Scientist: A methionine with arginines close by marks this site on IrtA, an iron import ATP-binding/permease protein from Actinomyces. The binder is a nanobody, numbered sequentially rather than by an antibody scheme.

The target: MGRGFQGAVLKMLRAPEHELAIIKAREAPPYTELTVQCPSLLGPGTNLPPTSWVRMWIPEGGREHQRAYTLTCLDREAATAQILVLHHDPAGPASRWALRAEPGSSVSVQLLGGTSYRTPADGDRMLLVGDLASAPAIAEAVEAAPPGCTVEVVMLAHADDWLPRASRPHRMSLVDPEAAEAVVLEEVDGAIGATARGGAPDWTWVALEMRLNRAVRRHLVSSGLERRSIQHQAYWVRGRAMGTTSSASSPR

The starting binder: EVQLVESGGGLVQPGGSLRLSCAASGFPFAQSNMSWVRQAPGKGLEWVATILAIGGSADYVDSVQGRFTISRDNAKKSLYLQMNSLRAEDTAVYYCARDNDNYDDVEERFKKRGQGTLVTVSS

Colleague: That is target Met210, which touches the binder's Thr50, Leu52 and Asp59. All structures and outcomes here are computed, not measured.

Scientist: With Gly56 to Phe and Asp59 to Leu in CDR2, plus Asn102 to His in CDR3, is binding tighter or looser?

Colleague: Looser, by prediction. Phe56 gains contact with target Trp53, Arg55 and Leu112, but Leu59 loses the salt bridge to Arg211, and His102 the hydrogen bonds to Arg217, Arg227 and His232. Those polar losses may outweigh the packing. The start remains our working design.

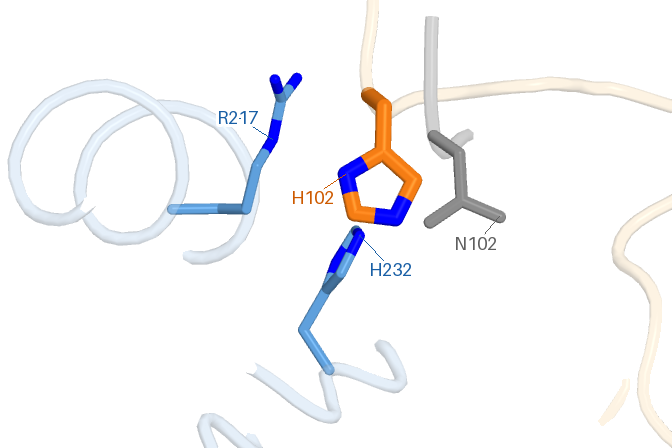
Asn102 to His beside target Arg217 and His232, with the old side chain gray, the new orange and target residues blue. These views use one predicted model apiece and draw its polar contacts as dashes; the discussion ignores those that don't recur across predictions.

Scientist: Does Ile54 to Tyr in CDR2 undermine the working design?

Colleague: No, it keeps pace in the predictions. Both side chains lie against target Trp53, Gln233 and Tyr235. The ring also reaches target Ala68, without evident benefit, so Ile54 stays.

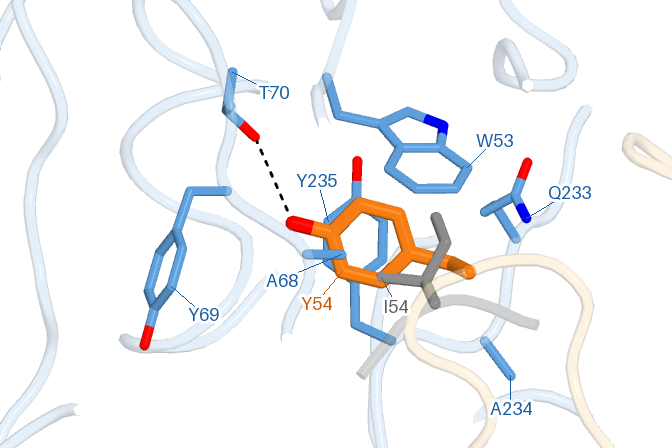
Ile54 to Tyr among target Trp53, Ala68, Gln233 and Tyr235.

Scientist: Is Ser57 to Asp in CDR2 an improvement?

Colleague: Yes, a predicted improvement. Asp57 still rests on target Trp236 and Val237 and adds a hydrogen bond to Val237's backbone. Carboxylates accept such bonds well, which may explain the gain. It joins the working design.

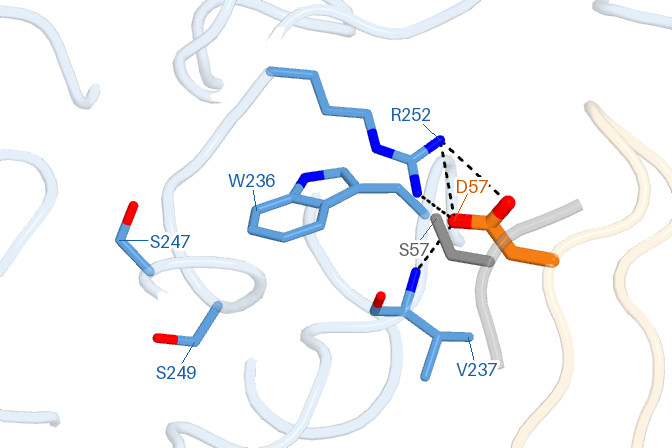
Ser57 to Asp near target Trp236, Val237 and Arg252.

Scientist: What do Pro28 to Asp in CDR1, with Asp101 to Gln and Asn102 to Asp in CDR3, do to the complex?

Colleague: They are predicted to strengthen it, and all three carry forward. Gln101 trades a salt bridge with target Arg214 for packing against it and Met210. Asp102 keeps asparagine's hydrogen bonds while bringing negative charge near target Arg217 and Arg227. Asp28 has no stable partner. The binder shifts, and its Asp59 also pairs with target Arg240. No single change can take the credit.

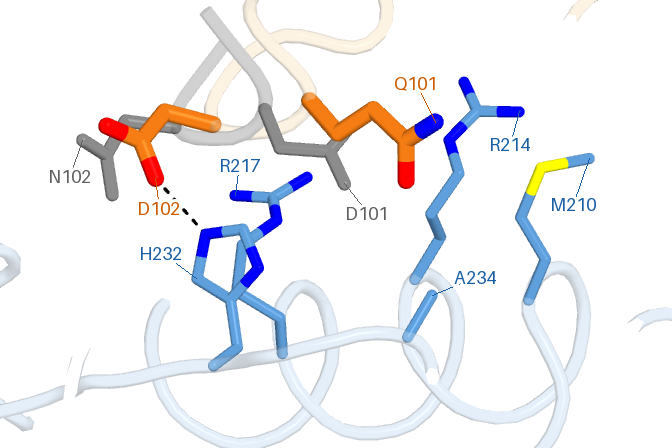
Asp101 to Gln and Asn102 to Asp near target Met210, Arg214, Arg217 and His232.

Scientist: Take Ala58 to Trp in CDR2, with Gln101 to Ser and Tyr103 to Glu in CDR3. Stronger, weaker or unchanged?

Colleague: Much weaker, as modelled. Trp58 reaches target Pro251 and Glu103 makes a backbone hydrogen bond to Arg214, where the old residues only grazed the target. But Ser101 leaves target Met210, the pose moves, and binder Asp104 loses a salt bridge to target Arg217. Either loss may contribute.

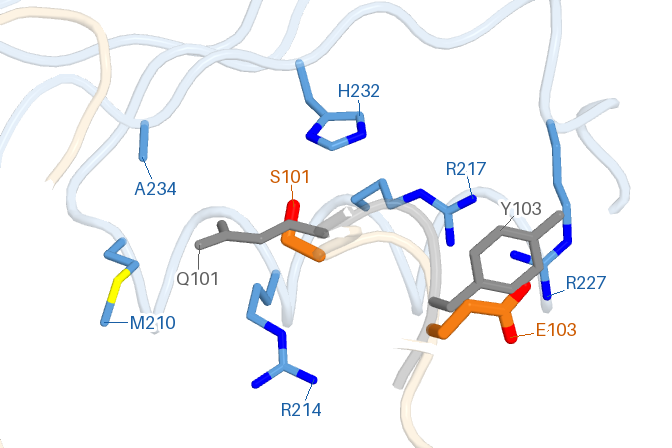
Gln101 to Ser and Tyr103 to Glu near target Met210, Arg214 and Arg217.

Scientist: True or false: Asp102 to His alone would impair recognition.

Colleague: True, the predictions say. Histidine hydrogen-bonds to target Arg217 and Arg227 and touches Val221, but loses the bond to His232. A small acid probably suits this positive patch better than a mostly neutral ring.

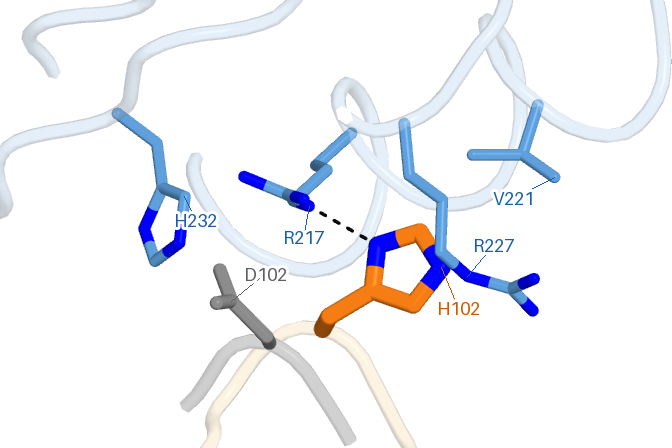
Asp102 to His among target Arg217, Val221, Arg227 and His232.

Scientist: Is a variant with Asp59 to Leu, Asp102 to Leu and Tyr103 to Phe tighter or looser?

Colleague: Far looser by prediction, with no reliable placement on the target. Leucines cannot supply Asp59's salt bridges to target Arg211 and Arg240, or Asp102's side-chain bond to His232. Stripping acids from both patches is a plausible cause.

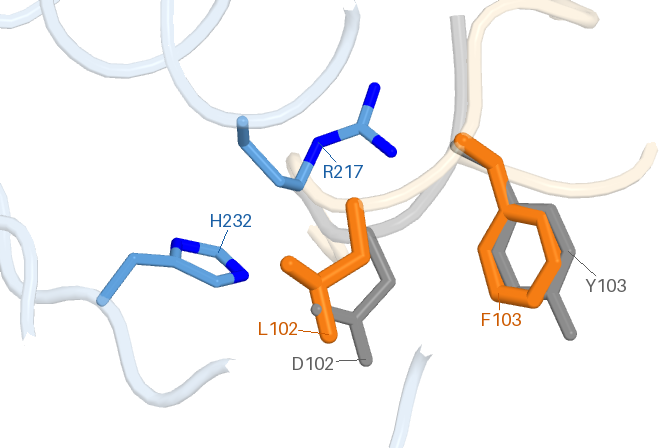
Asp102 to Leu and Tyr103 to Phe, overlaid on the earlier pose, near target Arg217 and His232.

Scientist: Do Leu52 to Gly in CDR2, Asp102 to Arg and Tyr103 to Thr undermine the working design?

Colleague: Yes, predicted binding falls sharply, and the pose is too uncertain to read. Glycine removes a side chain nestled against target Met210, Ala234, Trp236 and Val237, while Arg102 would face the target's arginines. Lost packing and repulsion could both matter.

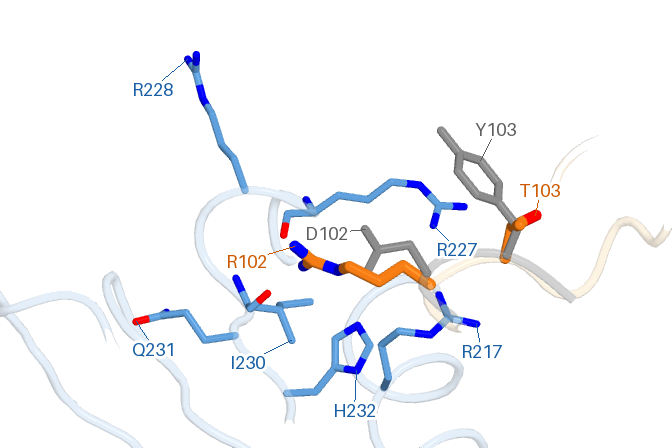
Asp102 to Arg and Tyr103 to Thr, overlaid on the earlier pose, near target Arg217, Arg227 and His232.

Scientist: Do Asp57 to Gln, Gln101 to Asp and, in CDR3, Arg109 to Asp improve binding?

Colleague: No, a large computed regression. Gln57 keeps the bond to target Val237 but loses Trp236 and a salt bridge to Arg252. Neither new aspartate finds a lasting partner, and binder Asp102 loses its hydrogen bonds as the pose moves. Removing Arg109's like charge beside target Arg214 apparently does not compensate.

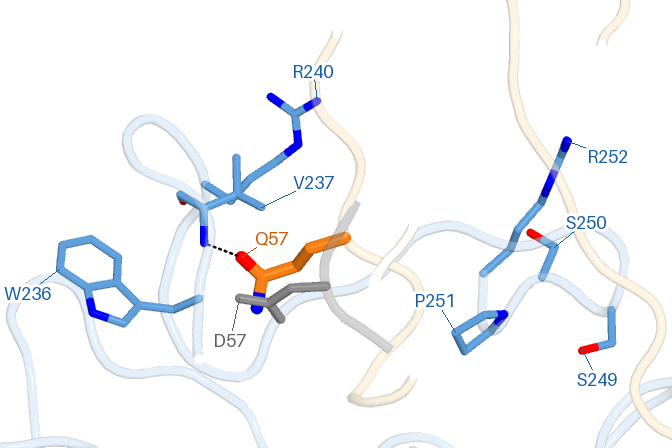
Asp57 to Gln near target Trp236, Val237 and Arg252.

Scientist: What does Asp57 to Glu do to the strength of the complex?

Colleague: It weakens it in the predictions. Glutamate keeps the same charge and partners, so local contacts don't explain this. Elsewhere, binder Asp104 loses its salt bridge to target Arg217. Perhaps the longer side chain subtly alters the fit.

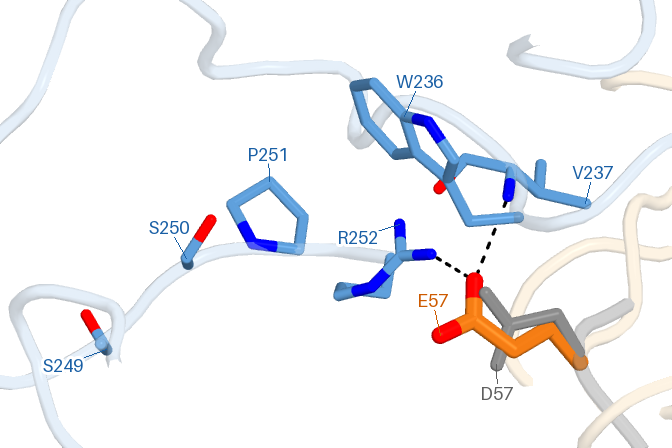
Asp57 to Glu near target Trp236, Val237 and Arg252.

Scientist: Where does Gln31 to Ala in CDR1 fall: stronger, weaker or unchanged?

Colleague: Stronger, as modelled. Glutamine's hydrogen bonds to the backbone of target Leu112 and Gly114 give way to packing against Gly113 and Gly114. The binder resettles, its Asp28 bonding to target Gly114's backbone and its Ala30 touching Leu112. The smaller side chain seems to let the loops fit closer. Ala31 joins the working design.

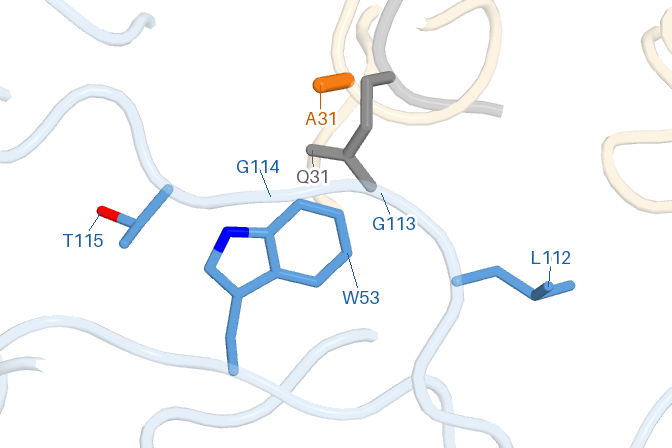
Gln31 to Ala beside target Leu112, Gly113 and Gly114.

Scientist: True or false: Gly55 to Asn in CDR2 would impair recognition.

Colleague: True, by prediction. Where glycine only brushes the target, asparagine hydrogen-bonds to its Arg67 and Tyr235. But the binder moves: Asp28, Ala30 and Ile54 let go of target Gly114, Leu112 and Gln233, respectively. Making room for a side chain may cost more than it earns.

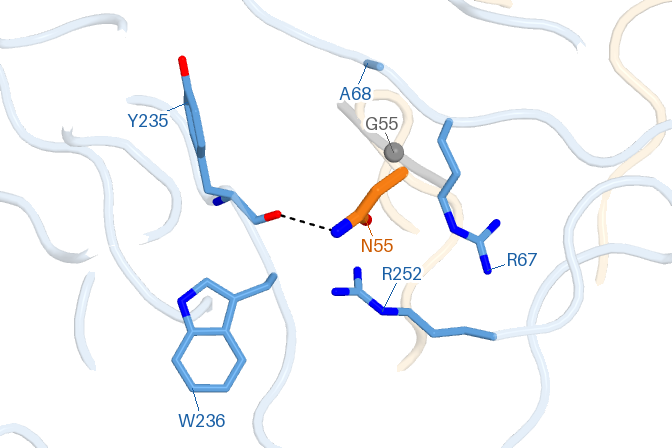
Gly55 to Asn near target Arg67, Ala68 and Tyr235.

Scientist: Tighter or looser with Ile54 to Phe, plus Asp104 to Gln and Arg109 to Tyr in CDR3?

Colleague: Much looser, as computed. Phe54 adds contact with target Ala68, but Gln104 forfeits salt bridges to target Arg214 and Arg218, Tyr109 finds no partner, and CDR1 loses contacts. The missing acid is one suspect, though this variant doesn't isolate it.

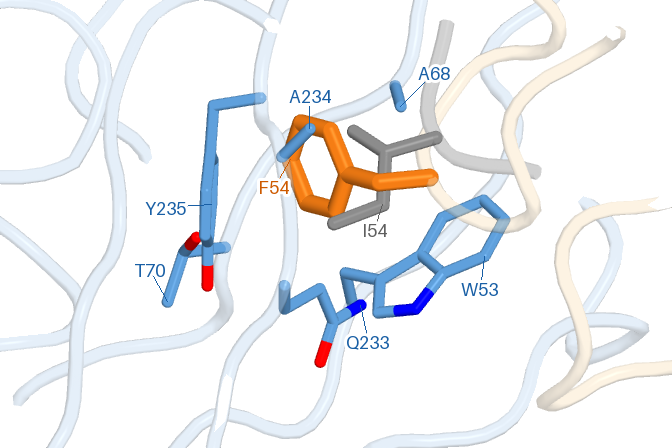
Ile54 to Phe among target Trp53, Ala68, Gln233 and Tyr235.

Scientist: Does Arg109 to Tyr alone undermine the working design?

Colleague: Yes, severely, in the predictions. Arginine sits near the like-charged target Arg214, and tyrosine makes no stable contact, so direct interactions don't explain it. The binder shifts, gaining bonds to target Arg211 and Arg214 but shedding CDR1 contacts. Arg109 may help shape CDR3.

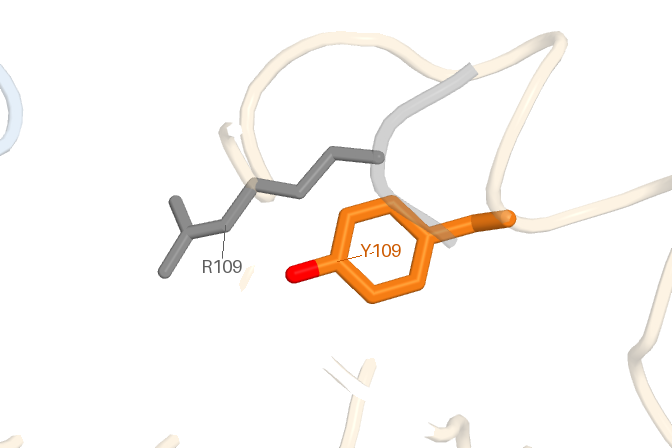
Arg109 to Tyr, with the old binder overlaid on the new pose and no target residue close enough to draw.

Scientist: Are Asp28 to Pro, Asp57 to Ser and Asp102 to Asn an improvement?

Colleague: No, restoring those starting residues is a large predicted regression. Pro28 and Ser57 lose bonds to the backbone of target Gly114 and Val237, and Asn102 loses its bond to target Arg227. That supports the three acids as a group.

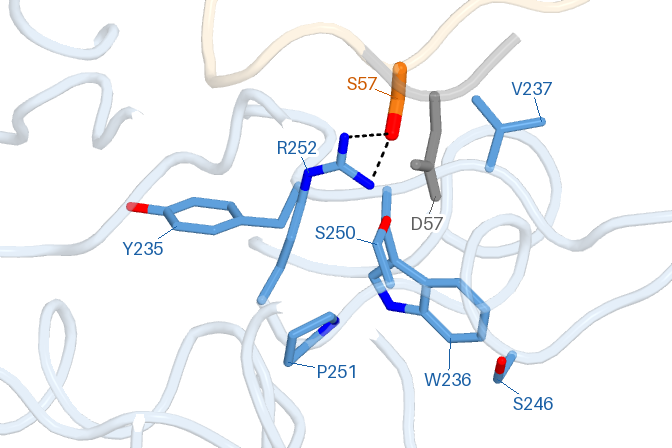
Asp57 to Ser near target Trp236, Val237 and Arg252.

Scientist: What do Thr50 to Ile, Ile54 to Leu and Asp59 to Phe, all in CDR2, do to the complex?

Colleague: They are expected to weaken it greatly, and no trustworthy pose emerges. Phe59 cannot form salt bridges with target Arg211 and Arg240, and the other changes reshape side chains facing target Met210 and Trp53. Each variant lacking Asp59 fares worse, though always with other changes present.

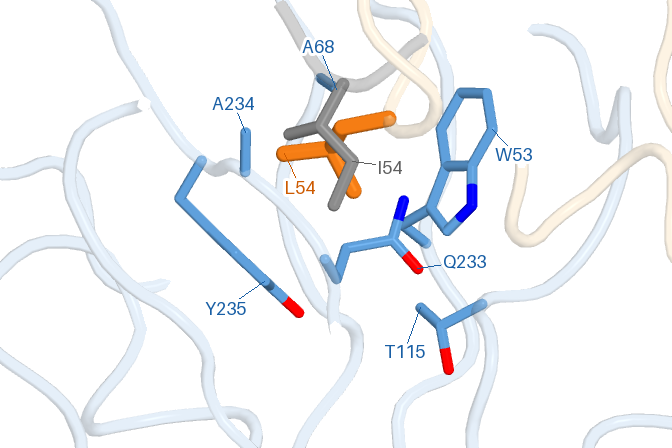
Ile54 to Leu near target Trp53, Gln233 and Tyr235.

Scientist: How would you class Arg109 to Trp: stronger, weaker or unchanged?

Colleague: Far weaker, by prediction. The like charge near target Arg214 goes, but tryptophan finds no steady partner. In the shifted pose, binder Asp57 leaves target Trp236, and Asp102 loses its backbone bonds to target Arg217 and Arg227. Again, Arg109's role appears indirect.

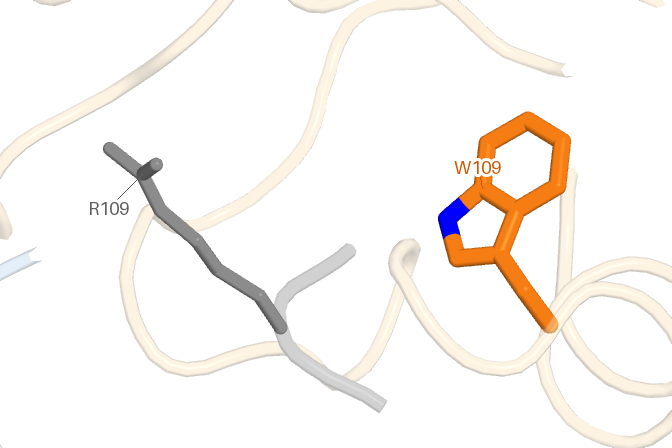
Arg109 to Trp, with the old binder overlaid on the new pose and no target residue close enough to draw.

Scientist: Which design comes out best?

Colleague: The one carrying Pro28 to Asp, Gln31 to Ala, Ser57 to Asp, Asp101 to Gln and Asn102 to Asp. Its predicted binding is far better than the start's, with a confidently modelled interface.

Its sequence: EVQLVESGGGLVQPGGSLRLSCAASGFDFAASNMSWVRQAPGKGLEWVATILAIGGDADYVDSVQGRFTISRDNAKKSLYLQMNSLRAEDTAVYYCARDNQDYDDVEERFKKRGQGTLVTVSS

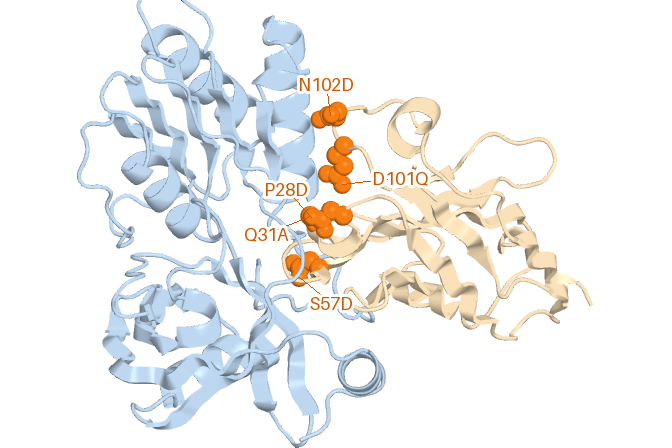
The final complex, with the target pale blue, the binder pale orange and side chains that differ from the start as orange spheres.

Scientist: So what does this target want from a binder?

Colleague: The predictions favor a hydrophobic core flanked by acids. Binder Leu52 covers target Met210 and Trp236, while Ile54 meets target Trp53 and Tyr235, with tyrosine serving about equally there. Binder aspartates at 59, 102 and 104 face the target's arginines, and those at 28 and 57 bond to its backbone. At 57, even glutamate does less well.

They also favor small binder residues, alanine at 31 and glycine at 55, and keeping Arg109 despite its apparent charge clash. Gln101 packs against target Met210 and Arg214, though its support comes only from combined changes. Avoid aromatics at 109, histidine at 102 and, less certainly, hydrophobic or positive replacements for the acids. Judge each new contact against what the rest of the interface loses.